Q: How can a nanobody grip a largely helical surface where nonpolar side chains lie among acidic ones? That is the problem posed by this site on a DUF3168 domain-containing protein from Deinococcus.

Target: MSGPYDVLADAYAALLELTERVYLPDQSLPDDETPLIRLDLIGWTDRARYGSASALTRIQVSVWANSLDAAISLHQQARERLVGLRYRPDGGGQLSDPDTKQFGWRADYRR

Starting nanobody: DVQLQASGGGSVQAGGSLRLSCVASQNLLDFNYTGWYRQVPGSQRERVALIVFNSPHYAGSVEGRFTISRDNAKNSIYLQMNNLKPEDSAVYYCRASGDNSYWGQGTQVTVSS

Structure prediction before any mutation:
Amino acid sequence: MSGPYDVLADAYAALLELTERVYLPDQSLPDDETPLIRLDLIGWTDRARYGSASALTRIQVSVWANSLDAAISLHQQARERLVGLRYRPDGGGQLSDPDTKQFGWRADYRR
Amino acid sequence: DVQLQASGGGSVQAGGSLRLSCVASQNLLDFNYTGWYRQVPGSQRERVALIVFNSPHYAGSVEGRFTISRDNAKNSIYLQMNNLKPEDSAVYYCRASGDNSYWGQGTQVTVSS
Repeated sequence: MSGPYDVLADAYAALLELTERVYLPDQSLPDDETPLIRLDLIGWTDRARYGSASALTRIQVSVWANSLDAAISLHQQARERLVGLRYRPDGGGQLSDPDTKQFGWRADYRR
Repeated sequence: DVQLQASGGGSVQAGGSLRLSCVASQNLLDFNYTGWYRQVPGSQRERVALIVFNSPHYAGSVEGRFTISRDNAKNSIYLQMNNLKPEDSAVYYCRASGDNSYWGQGTQVTVSS
């Protein structure tokens, strides 16, 4: 394995099925709204010290849209894709940006 | 500015094969993903196959039939399309995307019954 975002490759590809506006941590978000997805790597754990070969990947998926219903709906579609890739949901919550009047929904996932 | 030149389209009978090529004017490793989209009139462009970093990913409708590959020395990506079906008929566009997104001019694929 591989470059710094290789662990995100399958999630990134899956989210690109929902919208072209999928952003990685090193990309600037656009100022204008309309649905977008941000994909962040928030943790990576190697369990090999006890003989486990598995690594845990923790990601955060944030959706921003011009209404809360749109943000939740798009995030639900994202969740279905990530669960299909064996990610397990690990909490979530509403976000809002009063300056832009955008609505967000954020959830963490681990695999 | 990045230029992408797509070629290899044409007409084939169902069950046939085609190979698309796309040559980029700069290093493909500078992008987060490169690959192929397709569009039929009246629809949005749909994703066909991407190489995301170093990993190939396919739309479900083409998995097992299409193979994407990349030749970094030639700054080229390819789409080998086998067992073509009439529903694969479309204009195929190559794309390279990172901080900016670039598209090729498209190449027509037509599959007859």

A: It has to cover nonpolar surface without burying charges unpaired. The structures and binding outcomes here are all computed, not measured. Numbering runs sequentially along each chain, without an antibody scheme.

The binder starts with CDR1 over target Tyr12 and Leu16, and CDR2 along the helix from Tyr5 to Ala13. Its framework Arg47 meets Glu17, while CDR3 reaches Glu20 and Gln27. Each candidate is compared with the working design, the best so far.

Q: Take S55V and H57L in CDR2, with S97R in CDR3. Binder Ser55 grazes target Ala9, His57 rests on Asp10 and Ala13, and Ser97 has no steady partner. Is this candidate an improvement?

A: Yes, a predicted improvement, and it becomes the working design. The binder shifts: Val55 covers target Asp6 and Ala9, Leu57 meets Asp10, and Arg97 lies against Glu20 while hydrogen-bonding to the Leu16 backbone. Added nonpolar cover and a positive charge near an acid plausibly help, though their shares cannot be separated.

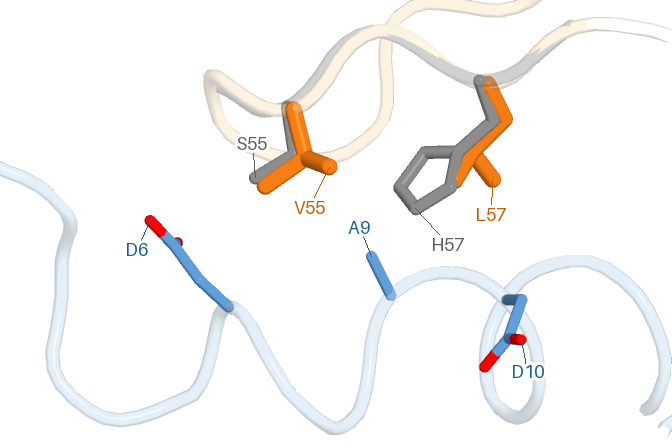
H57L and S55V near target Asp6, Ala9 and Asp10, with the old binder overlaid on the new pose; old side chains are gray, new ones orange and target residues blue. Dashes in these pictures mark polar contacts in a single prediction; the discussion ignores those that don't recur across predictions.

Q: Binder Tyr33, in CDR1, now covers target Ala13 and Leu16 and hydrogen-bonds to Glu17. Phe53, in CDR2, touches Tyr5, Ala9, Tyr12 and Leu24; Val55 covers Asp6 and Ala9. Say whether Y33M, F53Y and V55Y raise binding.

A: They don't; they lower predicted binding. Tyr55 keeps valine's partners, but Met33 moves to target Tyr12, and Tyr53 trades Ala9 and Tyr12 for Met1 and a hydrogen bond to Asp26. The new hydroxyl may draw the ring away from its nonpolar seat.

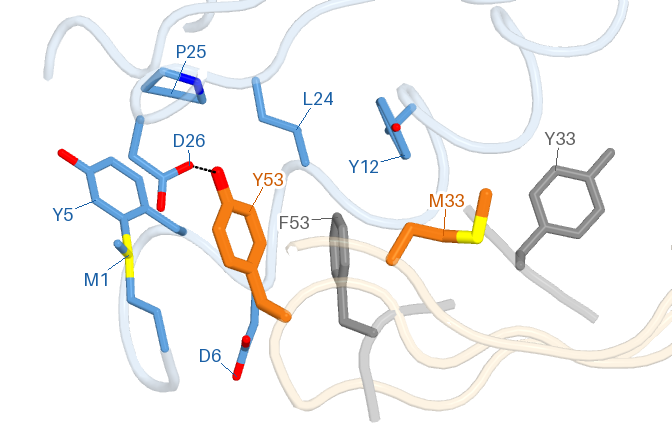
F53Y and Y33M with target Tyr5, Tyr12, Leu24 and Asp26.

Q: Verdict on Y33I with R95G? Binder Tyr33 holds target Ala13, Leu16 and Glu17, and Arg95 in CDR3 now forms a salt bridge with Glu17.

A: Detrimental, by prediction. In a shifted pose, Ile33 touches target Tyr12 and Gly95 has no lasting contact. Removing both partners of Glu17 together may be the cost.

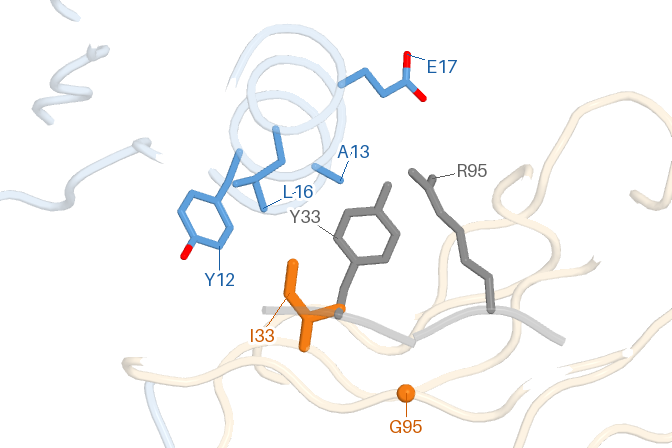
Y33I and R95G with target Tyr12, Ala13, Leu16 and Glu17.

Q: What would you expect from N32L, L57N and R97S? Binder Asn32, in CDR1, hydrogen-bonds to target Tyr12 and touches Leu16. Leu57 meets Asp10, and Arg97 engages Leu16 and Glu20.

A: Expect weaker binding, likely. The pose moves, taking Leu32 to target Leu24 and Gln27, and Asn57 to Ala13. Ser97 finds no steady partner, probably being too short to replace arginine.

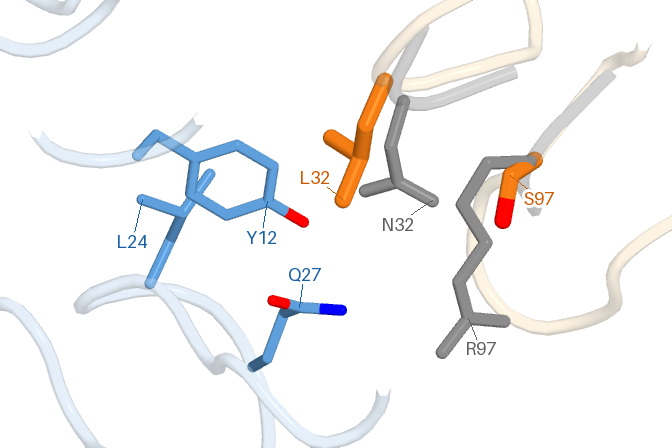
N32L and R97S near target Tyr12, Leu24 and Gln27, with the old binder overlaid on the new pose.

Q: What's the binding verdict on Y33P, V52T and R95G? Binder Tyr33 and Arg95 share target Glu17, and Val52 in CDR2 sits against Ala9 and Tyr12.

A: Unfavorable: much weaker predicted binding. No reliable pose emerges, so the reasons are conjecture. Proline may distort CDR1, threonine brings a hydroxyl to a nonpolar contact, and glycine removes a charge.

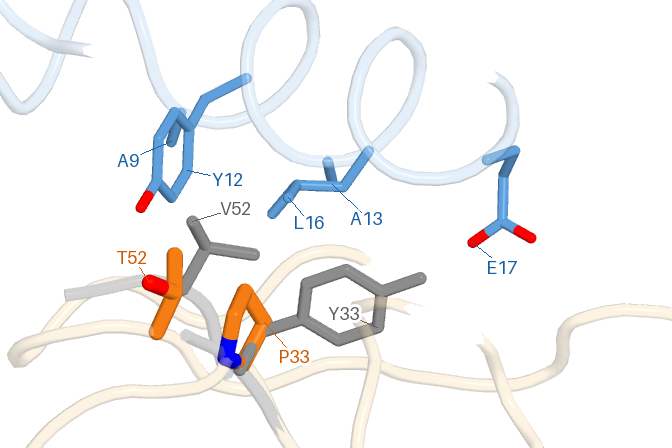
Y33P and V52T overlaid on the earlier pose, near target Ala9, Tyr12, Ala13 and Glu17.

Q: Is Y33L with D99N an improvement? Binder Tyr33 still holds target Ala13, Leu16 and Glu17, while Asp99 in CDR3 only brushes Glu20.

A: Yes, a computed improvement, and both mutations carry forward. Leu33 keeps target Ala13, and Asn99 hydrogen-bonds to Gln27. As the binder resettles, Phe53 adds Asp6 and Leu8, and Arg95 switches from Glu17 to Glu20. Removing a negative charge near Glu20 may help, as may leucine's fit. The bond from binder position 33 to Glu17 appears dispensable here.

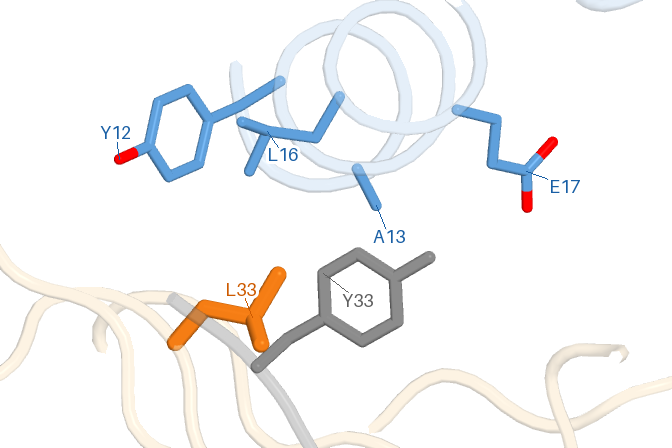
Y33L with target Tyr12, Ala13, Leu16 and Glu17.

Q: Binder Leu50, in CDR2, skims target Ala13, and Leu57 covers Ala9 and Asp10. Arg97 now lies on Leu16, forms a salt bridge with Glu20, and hydrogen-bonds to Tyr12 and the backbones of Glu20 and Val22. Say whether L50I, L57F and R97G raise binding.

A: They don't; predicted binding falls sharply. Ile50 and Phe57 keep their predecessors' partners, but Gly97 holds nothing. Losing arginine's network is the most evident explanation.

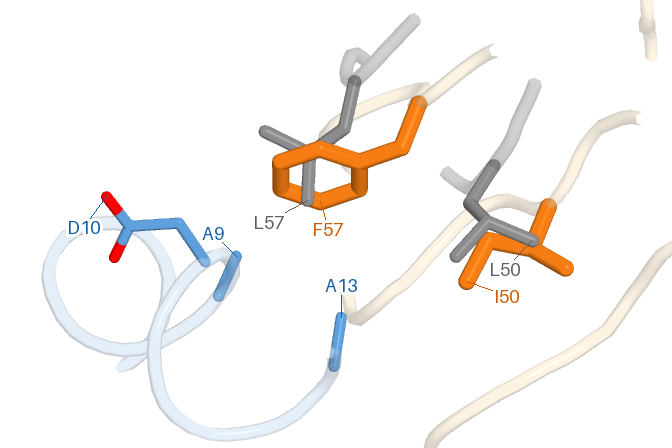
L57F and L50I with target Ala9, Asp10 and Ala13.

Q: Verdict on L50S, L57F and G98M? Binder Leu50 skims target Ala13, Leu57 covers Ala9 and Asp10, and the backbone of Gly98 in CDR3 hydrogen-bonds to Gln27.

A: Strongly detrimental in the prediction. Phe57 and Met98 preserve those contacts, while Ser50 and binder Leu33 both lose target Ala13. These small changes hardly explain the drop. Since Arg97 is retained here, the changes at binder positions 50 and 57 may have hurt the previous candidate too.

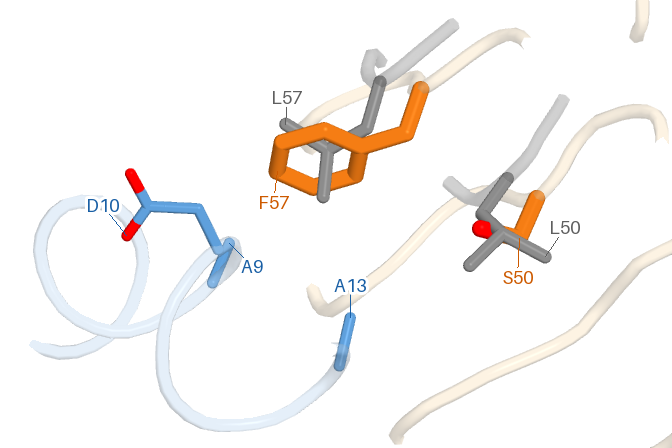
L57F and L50S with target Ala9, Asp10 and Ala13.

Q: What would you expect from L50F with R95L? Binder Leu50 lies at the edge of target Ala13, and Arg95 pairs with Glu20.

A: Expect much weaker binding. Phe50 reaches target Ala13, but binder Leu33 loses it. Leu95 makes no steady contact, and Glu20 also loses its salt bridge to binder Arg97 and its hydrogen bond to Ser101. The unraveling of that polar cluster probably matters.

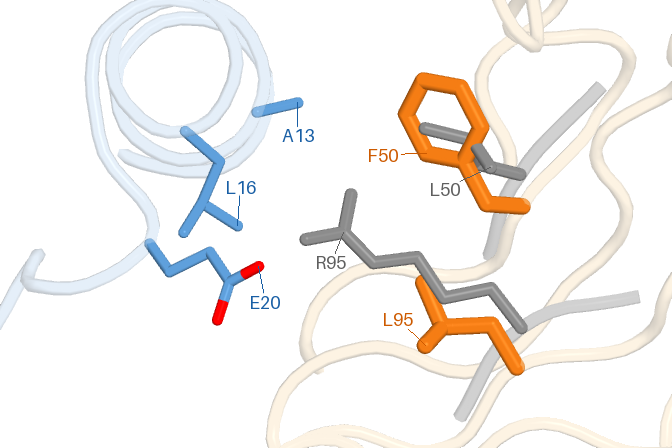
L50F and R95L with target Ala13, Leu16 and Glu20.

Q: What's the binding verdict on V55W with G98M? Binder Val55 covers target Asp6 and Ala9, and Gly98 bonds to Gln27 through its backbone.

A: Unfavorable: weaker modelled binding. Met98 keeps the backbone bond and adds nothing. Trp55 retains target Ala9, but both it and binder Phe53 lose Asp6. A large ring may sit poorly against this stretch of helix.

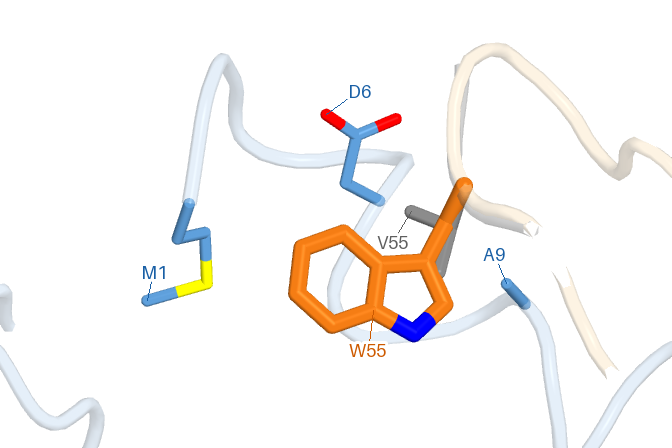
V55W with target Met1, Asp6 and Ala9.

Q: Are L57Y, R97A and N99D an improvement? Binder Leu57 covers target Ala9 and Asp10, Arg97 ties together Tyr12, Leu16, Glu20 and Val22, and Asn99 bonds to Gln27.

A: No, a large predicted step backward. Tyr57 loses steady contact and Ala97 keeps only target Leu16, although Asp99 holds Gln27 and adds a backbone hydrogen bond with Tyr23. Removing a positive charge and adding a negative one probably suits this acidic site badly.

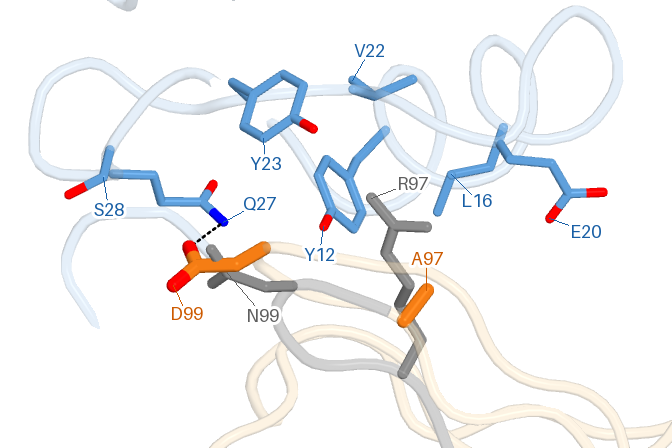
R97A and N99D with target Leu16, Glu20, Tyr23 and Gln27.

Q: Binder Leu33 touches target Ala13, and Leu57 covers Ala9 and Asp10. Phe53 nestles among Tyr5, Asp6, Leu8, Ala9, Tyr12 and Leu24. Say whether L33V, F53L and L57S raise binding.

A: They don't; computed binding is far lower. Val33 moves to target Tyr12, Leu53 retains only Leu8 and Leu24, and Ser57 just grazes Ala13. Each side chain shrinks, likely leaving the helix poorly covered.

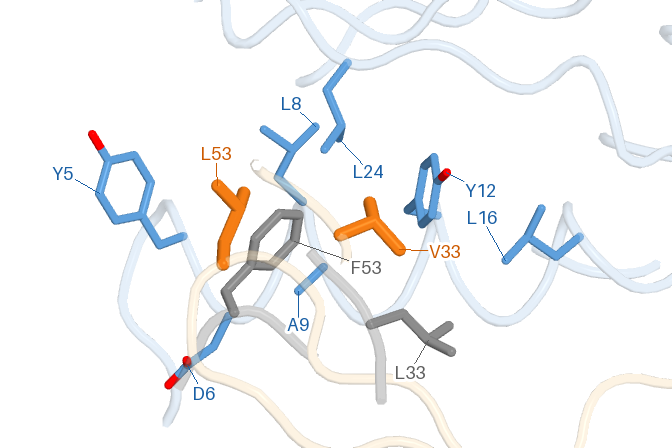
F53L and L33V with target Tyr5, Leu8, Tyr12 and Leu24.

Q: Verdict on L57I, N100Q and S101A? Binder Leu57 covers target Ala9 and Asp10. In CDR3, Asn100 brushes Glu20, and Ser101 hydrogen-bonds to it through backbone and side chain.

A: Predicted to be detrimental. Ile57 keeps leucine's partners, Gln100 has none, and Ala101 barely reaches target Glu20. Losing serine's hydrogen bonds is a plausible cause, though binder Leu33 also slips off Ala13.

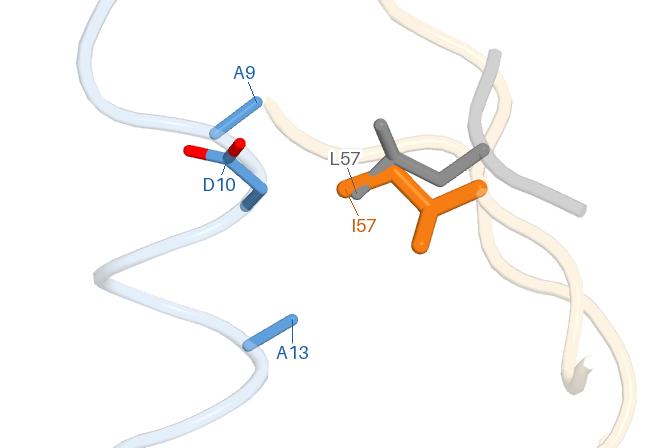
L57I with target Ala9, Asp10 and Ala13.

Q: What would you expect from N54G, L57Y and S101Q? The backbone of binder Asn54, in CDR2, bonds to target Asp6. Leu57 covers Ala9 and Asp10, and Ser101 bonds to Glu20.

A: Expect far weaker binding, with no dependable pose to inspect. Glycine may loosen CDR2, while tyrosine and glutamine may be too large for their places.

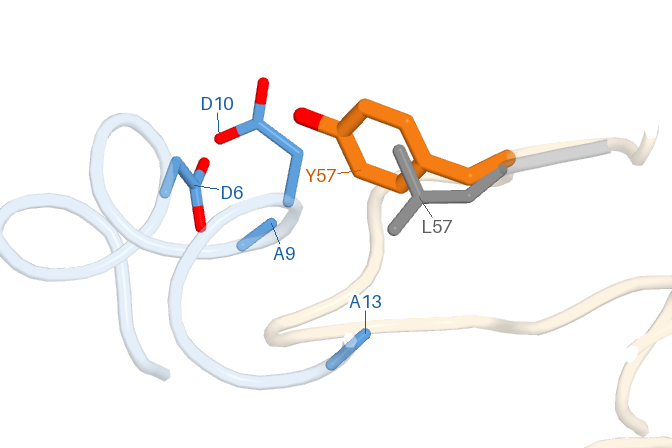
L57Y overlaid on the earlier pose, near target Asp6, Ala9, Asp10 and Ala13.

Q: What's the binding verdict on F53T, R97F and S101R? Binder Phe53 fills the patch around target Tyr5, Tyr12 and Leu24, while Arg97 and Ser101 both hold Glu20.

A: Unfavorable: predicted binding is much weaker, and the binder's placement is uncertain. Threonine probably cannot fill the ring's space, and phenylalanine cannot supply arginine's hydrogen bonds. A new arginine at binder position 101 does not rescue the combination.

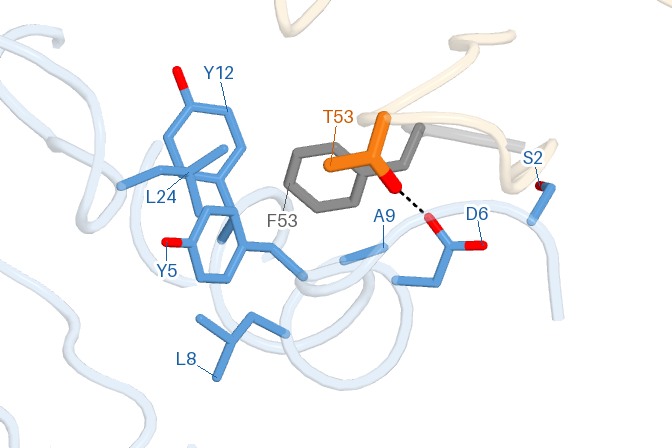
F53T with target Tyr5, Leu8, Ala9, Tyr12 and Leu24.

Q: Are L28I, N54S and P56I an improvement? Binder Leu28 in CDR1 and Pro56 in CDR2 have no steady target contact, and Asn54 bonds to target Asp6 through its backbone.

A: Yes, a predicted improvement, and all are kept. Ser54 retains the backbone bond and adds a side-chain hydrogen bond to target Asp6. Binder framework Tyr37 gains one to Glu17, although Arg97 loses its bond to Tyr12 and CDR2 gives up some packing. The new bonds may explain the gain. Neither isoleucine steadily touches the target, so any contribution from them is probably indirect.

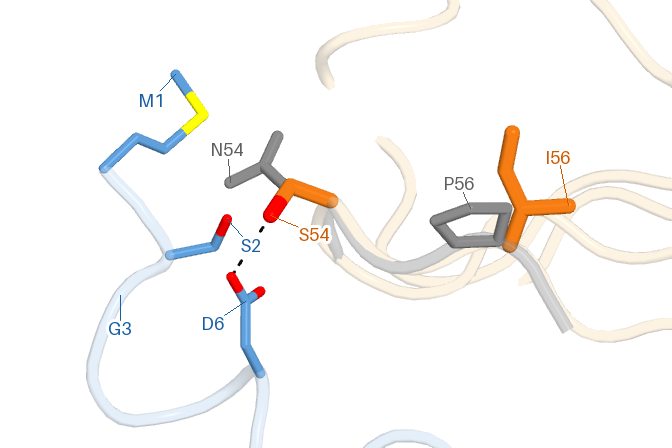
N54S and P56I with target Met1, Ser2, Gly3 and Asp6.

Q: Which design comes out best overall?

A: This last one, which is predicted to bind far better than the start and has a confidently modelled interface. It carries L28I, Y33L, N54S, S55V, P56I, H57L, S97R and D99N.

Final nanobody: DVQLQASGGGSVQAGGSLRLSCVASQNILDFNLTGWYRQVPGSQRERVALIVFSVILYAGSVEGRFTISRDNAKNSIYLQMNNLKPEDSAVYYCRARGNNSYWGQGTQVTVSS

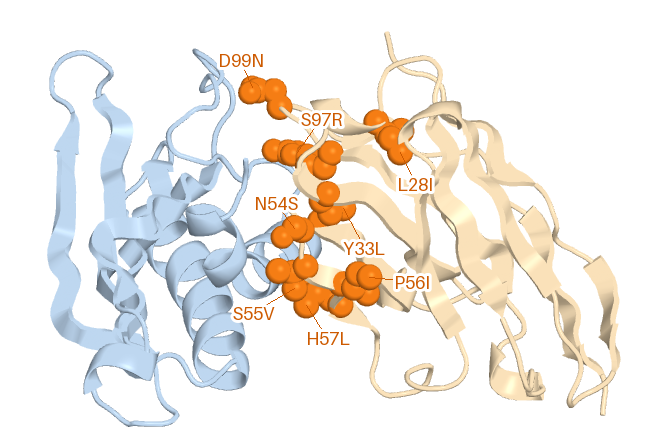
The whole final complex, with the target pale blue, the binder pale orange and side chains that differ from the start as orange spheres.

Q: What does this target want from a binder?

A: The predictions favor nonpolar cover along the helix, with polar partners for its acids, although no mutation is tested alone. Binder Phe53 fills the patch around target Tyr5, Leu8, Tyr12 and Leu24. Modest aliphatic side chains, Leu33, Val52, Val55 and Leu57, cover the stretch from target Asp6 to Ala13.

Target Glu20 gathers binder Arg95, Arg97, Ser101 and framework Trp103, while Glu17 pairs with Tyr37 and Arg47. At the edges, binder Ser54 bonds to target Asp6, Gly98 to Gln27, and neutral Asn99 to the Ser28 backbone.

The predictions disfavor combinations that remove binder Arg95 or Arg97, replace Phe53, Leu50 or Ser101, put aromatic rings at positions 55 or 57, or return an acid to position 99.